User: The target is the enamine deaminase RidA from Actinomycetes.

Target sequence: MSTQMPEGRISSGGPWEDRYGYARAVVAGPHVLVSGCTATVGGEVQHVGDAYQQTLTAFSIALDAVEKAGTTRADVVRTRLYVVNAGDFDAVGKAHGEIFGDVRPVCTSVQVAGLVDERMLVEVEVEAYRPVERGSDED

Starting binder: GRKEKGEELRKRLEKEIKEKYGENSKRKLKFIEIIAKHRVEEAEKTDSTVEEEMEKFREDVASILKIMNQ

Backbone model:
């Protein structure tokens, strides 16, 4: 099915990337842009009913893409969190703080009417920025 | 009490992480440690046993490492 993505695109091997024409991540100059991630593995939503664990899982998927793009968790400059239930904001925020408290990205967290599967409680987006000094000073 | 249970769990988790997961990358260890901290906090809030919390820890770590090893 999929054999290769355009340059600067990273696949996570998910079944829908080819079908709907998206990549897990895009490297665009110094920017690393990661598609929204949920706690979905092999088509199955993980940690049903547990927004904290879903946030950890979703970010682990997003950060795998960040690393495949040649950046690290420390290079993350922005996160976005789309939360279905208002009662889950504290659990989602706790997970975010545990992952990024020493990184301090800018962050937006909003309540949404729902995600593509009703078992999904949170979706996350990540943007990283590749430091010029790290890439350019290695020559 | 629950606080003593949490401390026992913390010690057991620290030992298991060192013995079983110590060779993992910094990124993997970060998530393993987050999961461990979460289990200790939950143990301090609930009537779960140390053994139940150890099993939840192992399940959660196995799940997240499967993602990270792809």
């Amino acid at each position: 099915m999929s054999t290769q993505m355009p340059e600067g695109r990273i696949s996570s091997g998910g079944p829908w990337e080819d079908r709907y024409g998206y990549a897990r991540a895009v490297v665009a100059g110094p920017h690393v842009l990661v598609s929204g991630c949920t706690a979905t593995v092999g088509g199955e939503v993980q940690h049903v009913g547990d927004a904290y664990q879903q946030t950890l899982t979703a970010f682990s998927i997003a950060l795998d893409a960040v690393e495949k793009a040649g950046t690290t968790r420390a290079d993350v400059v922005r996160t976005r969190l789309y939360v279905v239930n208002a009662g889950d904001f504290d659990a989602v925020g706790k997970a975010h703080g545990e992952i990024f408290g020493d990184v301090r990205p800018v962050c937006t967290s909003v309540q949404v009417a729902g995600l593509v599967d009703e078992r999904m409680l949170v979706e996350v987006e990540v943007e990283a920025y590749r430091p010029v000094e790290r890439g350019s000073d290695e020559d | 009490g629950r606080k003593e249970k949490g401390e026992e769990l913390r010690k057991r988790l620290e030992k298991e992480i060192k013995e079983k997961y110590g060779e993992n990358s910094k990124r993997k260890l970060k998530f393993i440690e987050i999961i461990a901290k979460h289990r200790v906090e939950e143990a301090e809030k609930t009537d779960s046993t140390v053994e139940e919390e150890m099993e939840k820890f192992r399940e959660d770590v196995a799940s997240i490492l499967k993602i990270m090893n792809q």

All structures and binding changes here are computational predictions, not measurements. What happens on changing binder lysine 30 to isoleucine and phenylalanine 31 to methionine?

Reply: The pair is predicted to destabilize the complex. In the starting binder, our reference, both sit in helix 2: Lys30 touches target Arg73 and Ile99, and Phe31 lies against target Leu56, Ser60, Leu63 and Ile99. The mutant cannot be placed reliably. Losing an aromatic ring on this largely hydrophobic patch may hurt, but neither substitution is tested alone.

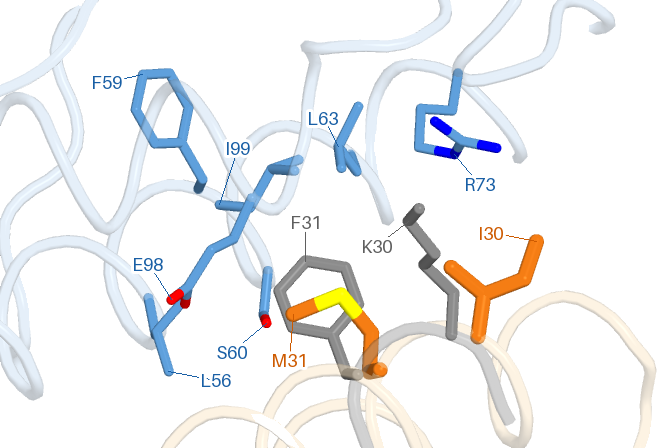
Lysine 30 to isoleucine and phenylalanine 31 to methionine, old side chains gray and new orange, with target residues including Leu56, Leu63 and Ile99 in blue. Each close-up shows one of several predicted models, with close polar atoms joined by dashes; a bond that most other predictions lack is treated as absent in the text.

User: What about lysine 30 to tryptophan with aspartate 60 to glutamine?

Reply: Computed binding goes down. In the reference, Asp60 in binder helix 3 hydrogen-bonds to target Gln53. The mutant's arrangement is uncertain; disturbing that bond or crowding target Arg73 could be responsible.

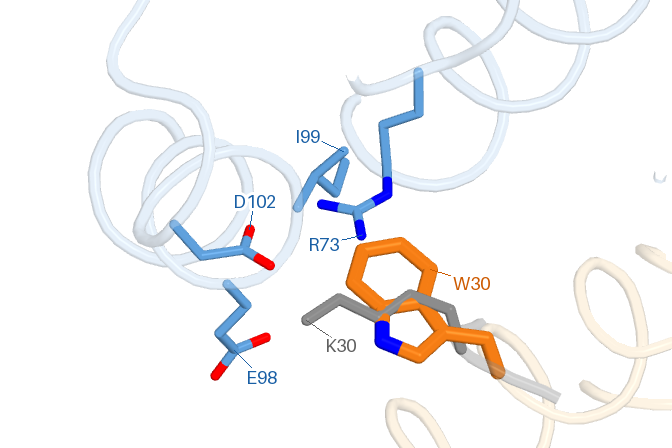
Lysine 30 to tryptophan, with target Arg73, Glu98, Ile99 and Asp102.

User: And isoleucine 34 to tyrosine?

Reply: The predicted effect is negative. Ile34, in binder helix 2, fits against target Leu56, Glu98 and Ile99. No dependable structure emerges for the mutant, perhaps because the larger ring lacks room.

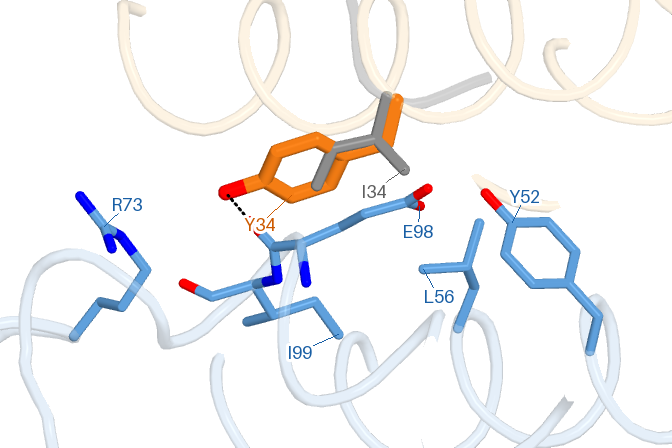
Isoleucine 34 to tyrosine, with target Leu56, Glu98 and Ile99.

User: What does arginine 39 to glutamine do?

Reply: Predicted affinity is essentially unchanged. Neither side chain at this helix 2 position steadily contacts the target. Binder His38 gains a hydrogen bond to target Lys94, and binder Ile64 reaches target Leu56, without evident benefit, so the reference stays.

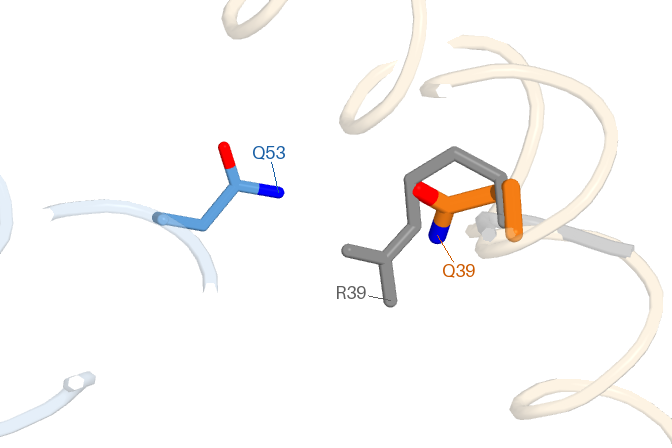
Arginine 39 to glutamine, with target Gln53.

User: And arginine 39 to methionine?

Reply: This is computed to be unfavorable, and the binding geometry is unresolved. The contacts do not explain it, since Arg39 has no steady target partner. Glutamine's tolerance suggests that polarity may matter more than charge here.

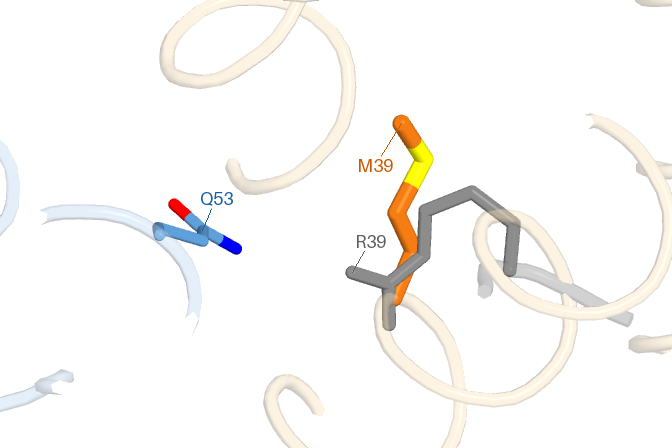
Arginine 39 to methionine, with target Gln53.

User: How about lysine 30 to methionine with glutamate 41 to aspartate?

Reply: The predicted effect is neutral. Met30 still touches target Arg73, without the like charge, but loses target Ile99. Asp41, in helix 2, keeps both glutamate's salt bridge to target Lys94 and its proximity to the negative target Glu98. Hydrogen bonds appear from binder His38 to target Lys94 and binder Ser63 to target His47, but the reference stands.

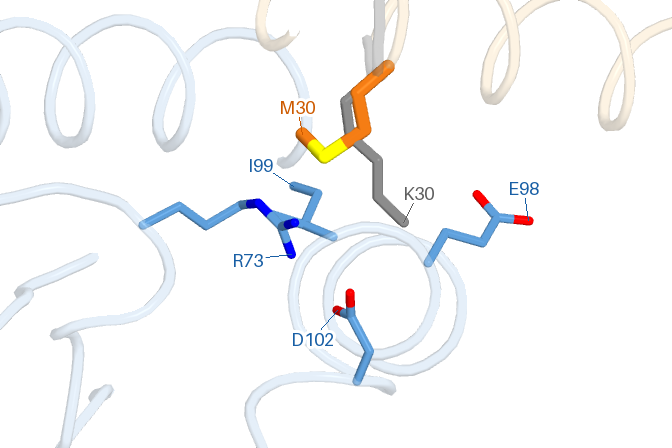
Lysine 30 to methionine, with target Arg73 and Ile99.

User: What about histidine 38 to tryptophan with serine 63 to histidine?

Reply: Predicted affinity decreases. In the reference, His38 in helix 2 rests on target Tyr52, while Ser63 in helix 3 grazes target Gln46 and His47. Either larger replacement might fit poorly, but the mutant's placement is too uncertain to tell.

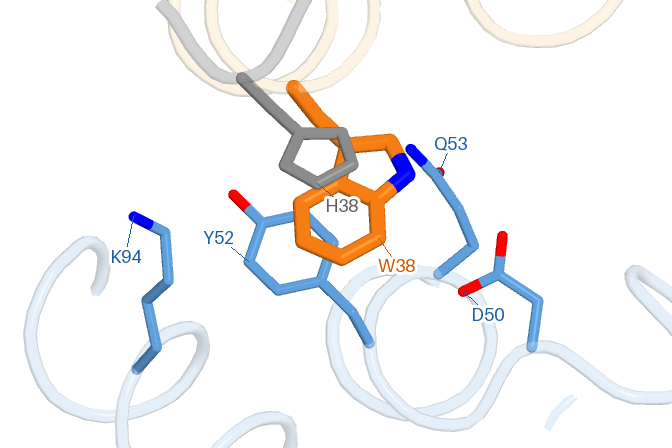
Histidine 38 to tryptophan, with target Tyr52, Gln53 and Lys94.

User: And glutamine 70 to tryptophan?

Reply: It is predicted to destabilize the complex. Gln70, in the binder's terminal loop, only brushes target Val41 and Lys68. Such light contacts offer little explanation, and the mutant has no trustworthy bound structure.

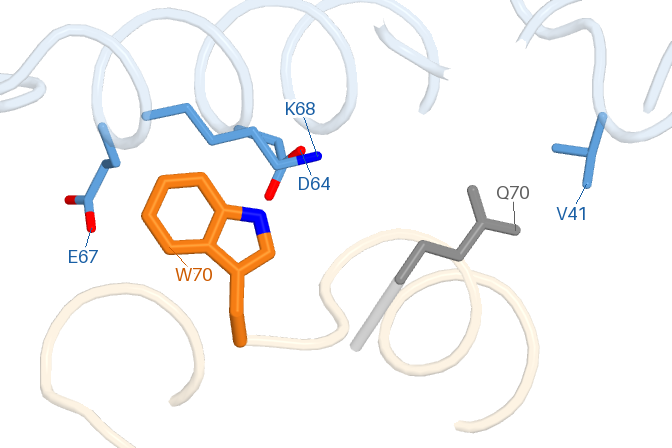
Glutamine 70 to tryptophan, overlaid on the reference's pose, with target Val41 and Lys68.

User: What happens with glutamate 41 to arginine?

Reply: Computed binding stays about level. Glu41 pairs with target Lys94 but sits near the like-charged target Glu98. Arg41 instead forms a salt bridge with that glutamate and a hydrogen bond to target Tyr52. Either charge finds a partner, which may explain the even trade.

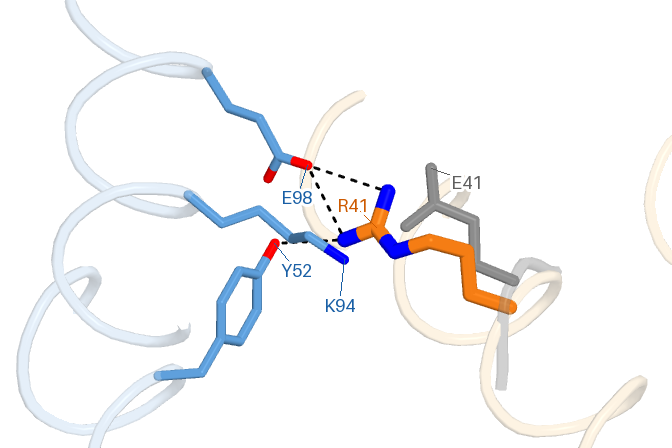
Glutamate 41 to arginine, with target Tyr52, Lys94 and Glu98.

User: And glutamate 59 to lysine?

Reply: This is computed to be neutral. Neither residue at this helix 3 position consistently reaches the target. Binder Arg27 loses its salt bridge to target Asp64, and binder Phe31 and Met68 lose contact with target Leu56 and Ser60, respectively, at no apparent cost.

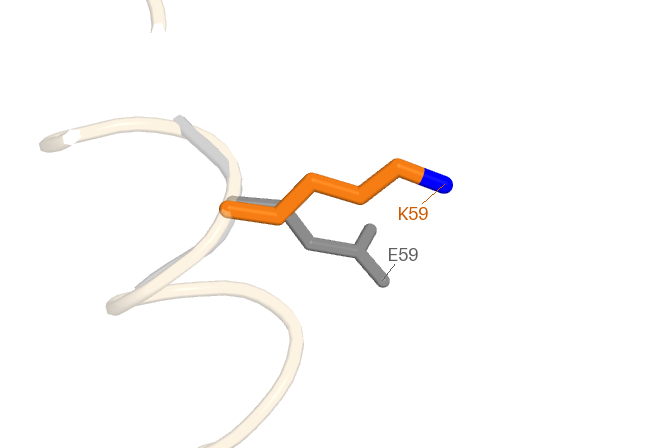
Glutamate 59 to lysine, with no target residue close enough to draw.

User: What about arginine 39 to histidine?

Reply: Predicted affinity hardly moves. Where arginine has no steady contact, His39 skims target Gln53, while binder Lys30 slips off target Ile99. This fits the idea that position 39 accepts various polar residues.

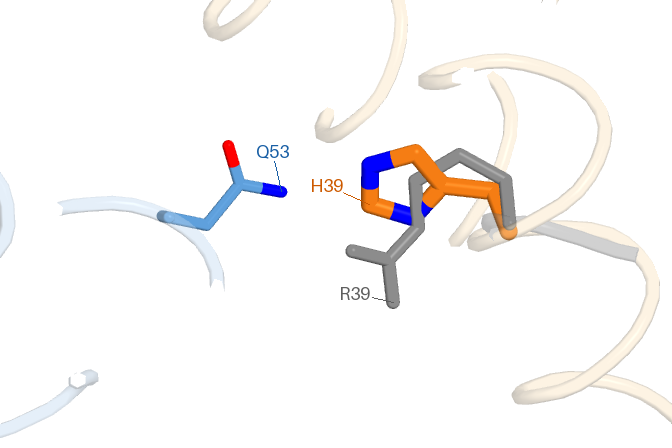
Arginine 39 to histidine, with target Gln53.

User: How does lysine 30 to methionine fare with isoleucine 34 to asparagine?

Reply: The predicted effect is negative, with no clear binding mode. Met30 is tolerated alongside Asp41, so suspicion falls on Asn34. Its polar amide is probably a poor replacement for isoleucine against the hydrophobic target Leu56 and Ile99.

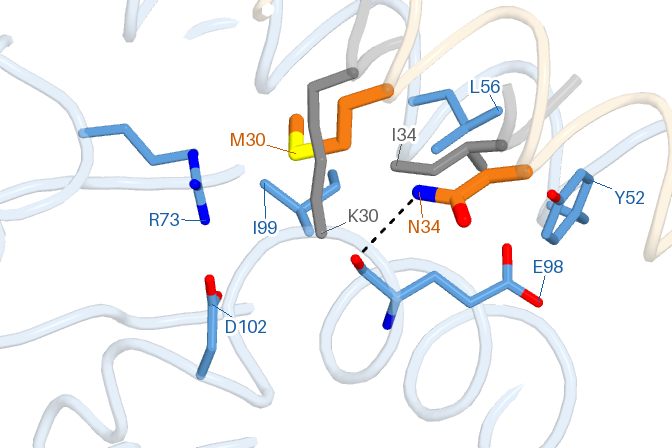
Lysine 30 to methionine and isoleucine 34 to asparagine, with target Leu56, Arg73 and Ile99.

User: And arginine 27 to leucine?

Reply: Predicted affinity increases greatly, and this mutant becomes the reference. Arg27, in helix 2, forms salt bridges with target Asp64 and Glu67. Leu27 gives these up and nestles against target Leu63, Glu67 and Arg73, while binder Phe31 gains contact with target Phe59.

The likely explanation is that covering leucine and the carbon stems of charged side chains is worth more here than salt bridges, which must compete with water. Removing a positive charge near target Arg73 may also help.

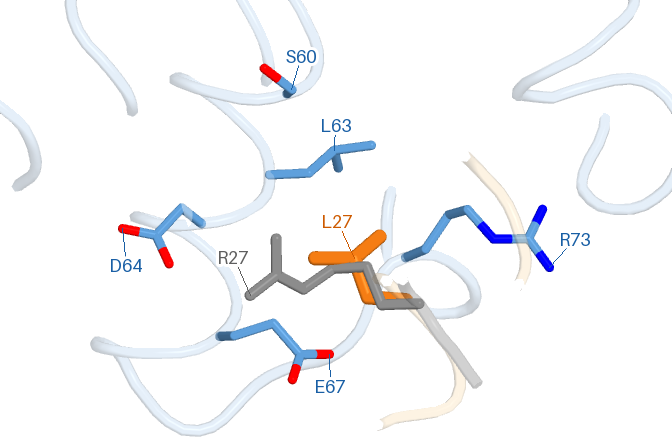
Arginine 27 to leucine, with target Leu63, Asp64, Glu67 and Arg73.

User: What about serine 63 to valine with isoleucine 67 to alanine?

Reply: Together they are predicted to stabilize the complex, and both join Leu27 in the reference. Ser63 has no steady contact in the Leu27 design, whereas Val63 sits against target Gln46 and His47. Ala67 keeps isoleucine's contact with target Ile61 but loses target Val41. Binder Asp60 regains its hydrogen bond to target Gln53, and binder Ile64 adds contacts with target Leu56 and Thr57.

Adding bulk at one turn and trimming it at the next may seat helix 3 better, though neither substitution can be credited separately.

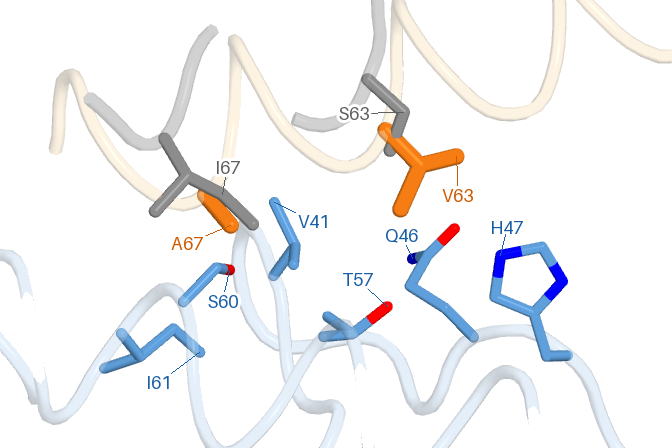
Serine 63 to valine and isoleucine 67 to alanine, with target Val41, Gln46, His47 and Ile61.

User: What does glutamine 70 to threonine do?

Reply: Computed binding is much the same, so the reference is kept. There, Gln70 hydrogen-bonds to the backbone of target Gly42, whereas Thr70 makes only glancing contact with target Ser12 and Lys68. That bond seems to contribute little.

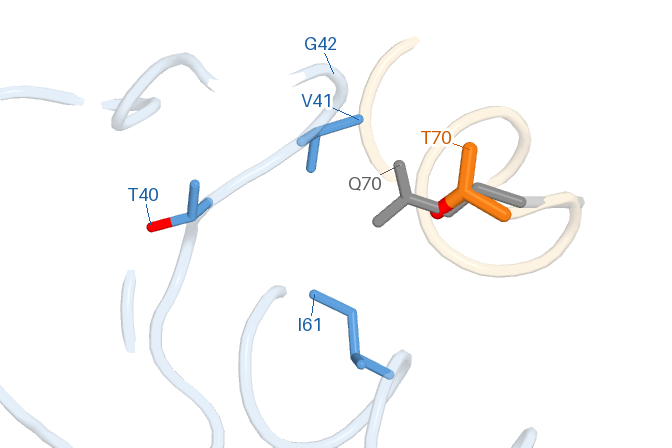
Glutamine 70 to threonine, with target Thr40, Val41, Gly42 and Ile61.

User: And lysine 26 to glutamate with lysine 30 to leucine?

Reply: The predicted effect is negligible, and neither is carried forward. Lys26, in helix 2, touches target Asp139, while Glu26 has no lasting partner. Leu30 stays against target Arg73 but loses target Ile99, and binder Leu27 loses target Arg73. Relief of charge repulsion may offset the lost packing.

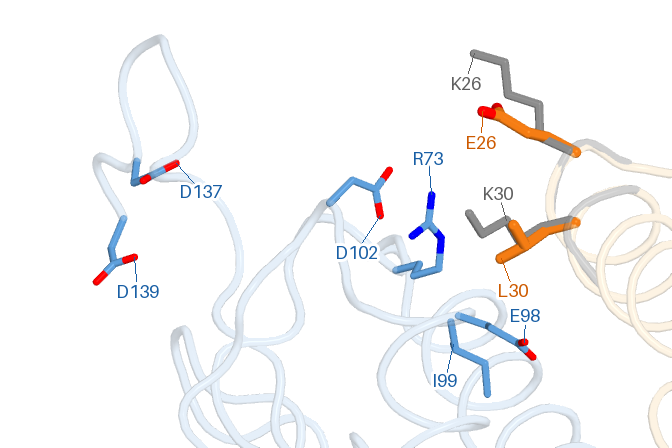
Lysine 26 to glutamate and lysine 30 to leucine, with target Arg73, Ile99 and Asp139.

User: Which design is best overall, and what does this target want from a binder?

Reply: The best combines arginine 27 to leucine, serine 63 to valine and isoleucine 67 to alanine, with predicted affinity far above the start.

Its sequence: GRKEKGEELRKRLEKEIKEKYGENSKLKLKFIEIIAKHRVEEAEKTDSTVEEEMEKFREDVAVILKAMNQ

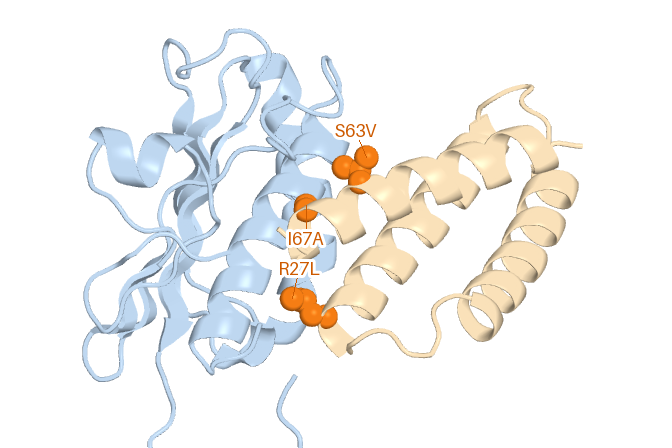
The whole final complex, target pale blue and binder pale orange, with side chains that differ from the start as orange spheres.

The predictions favor a hydrophobic face on binder helix 2, with leucine at 27, phenylalanine at 31 and isoleucine at 34 covering target Leu56, Phe59, Leu63 and Ile99. On helix 3, they favor valine at 63 paired with a small alanine at 67. In that arrangement, binder Ile64 and Met68 lie around target Ser60, and binder Asp60 hydrogen-bonds to target Gln53.

The edges appear more forgiving: binder position 41 accepts either charge, 59 tolerates a charge reversal, and 39 and 70 take the polar replacements tried. The predictions argue against arginine at 27 despite its salt bridges, tyrosine at 34, methionine at 39 and tryptophan at 70. With less certainty, because the substitutions come in pairs, they also discourage asparagine at 34 and replacing binder Phe31, His38 or Asp60.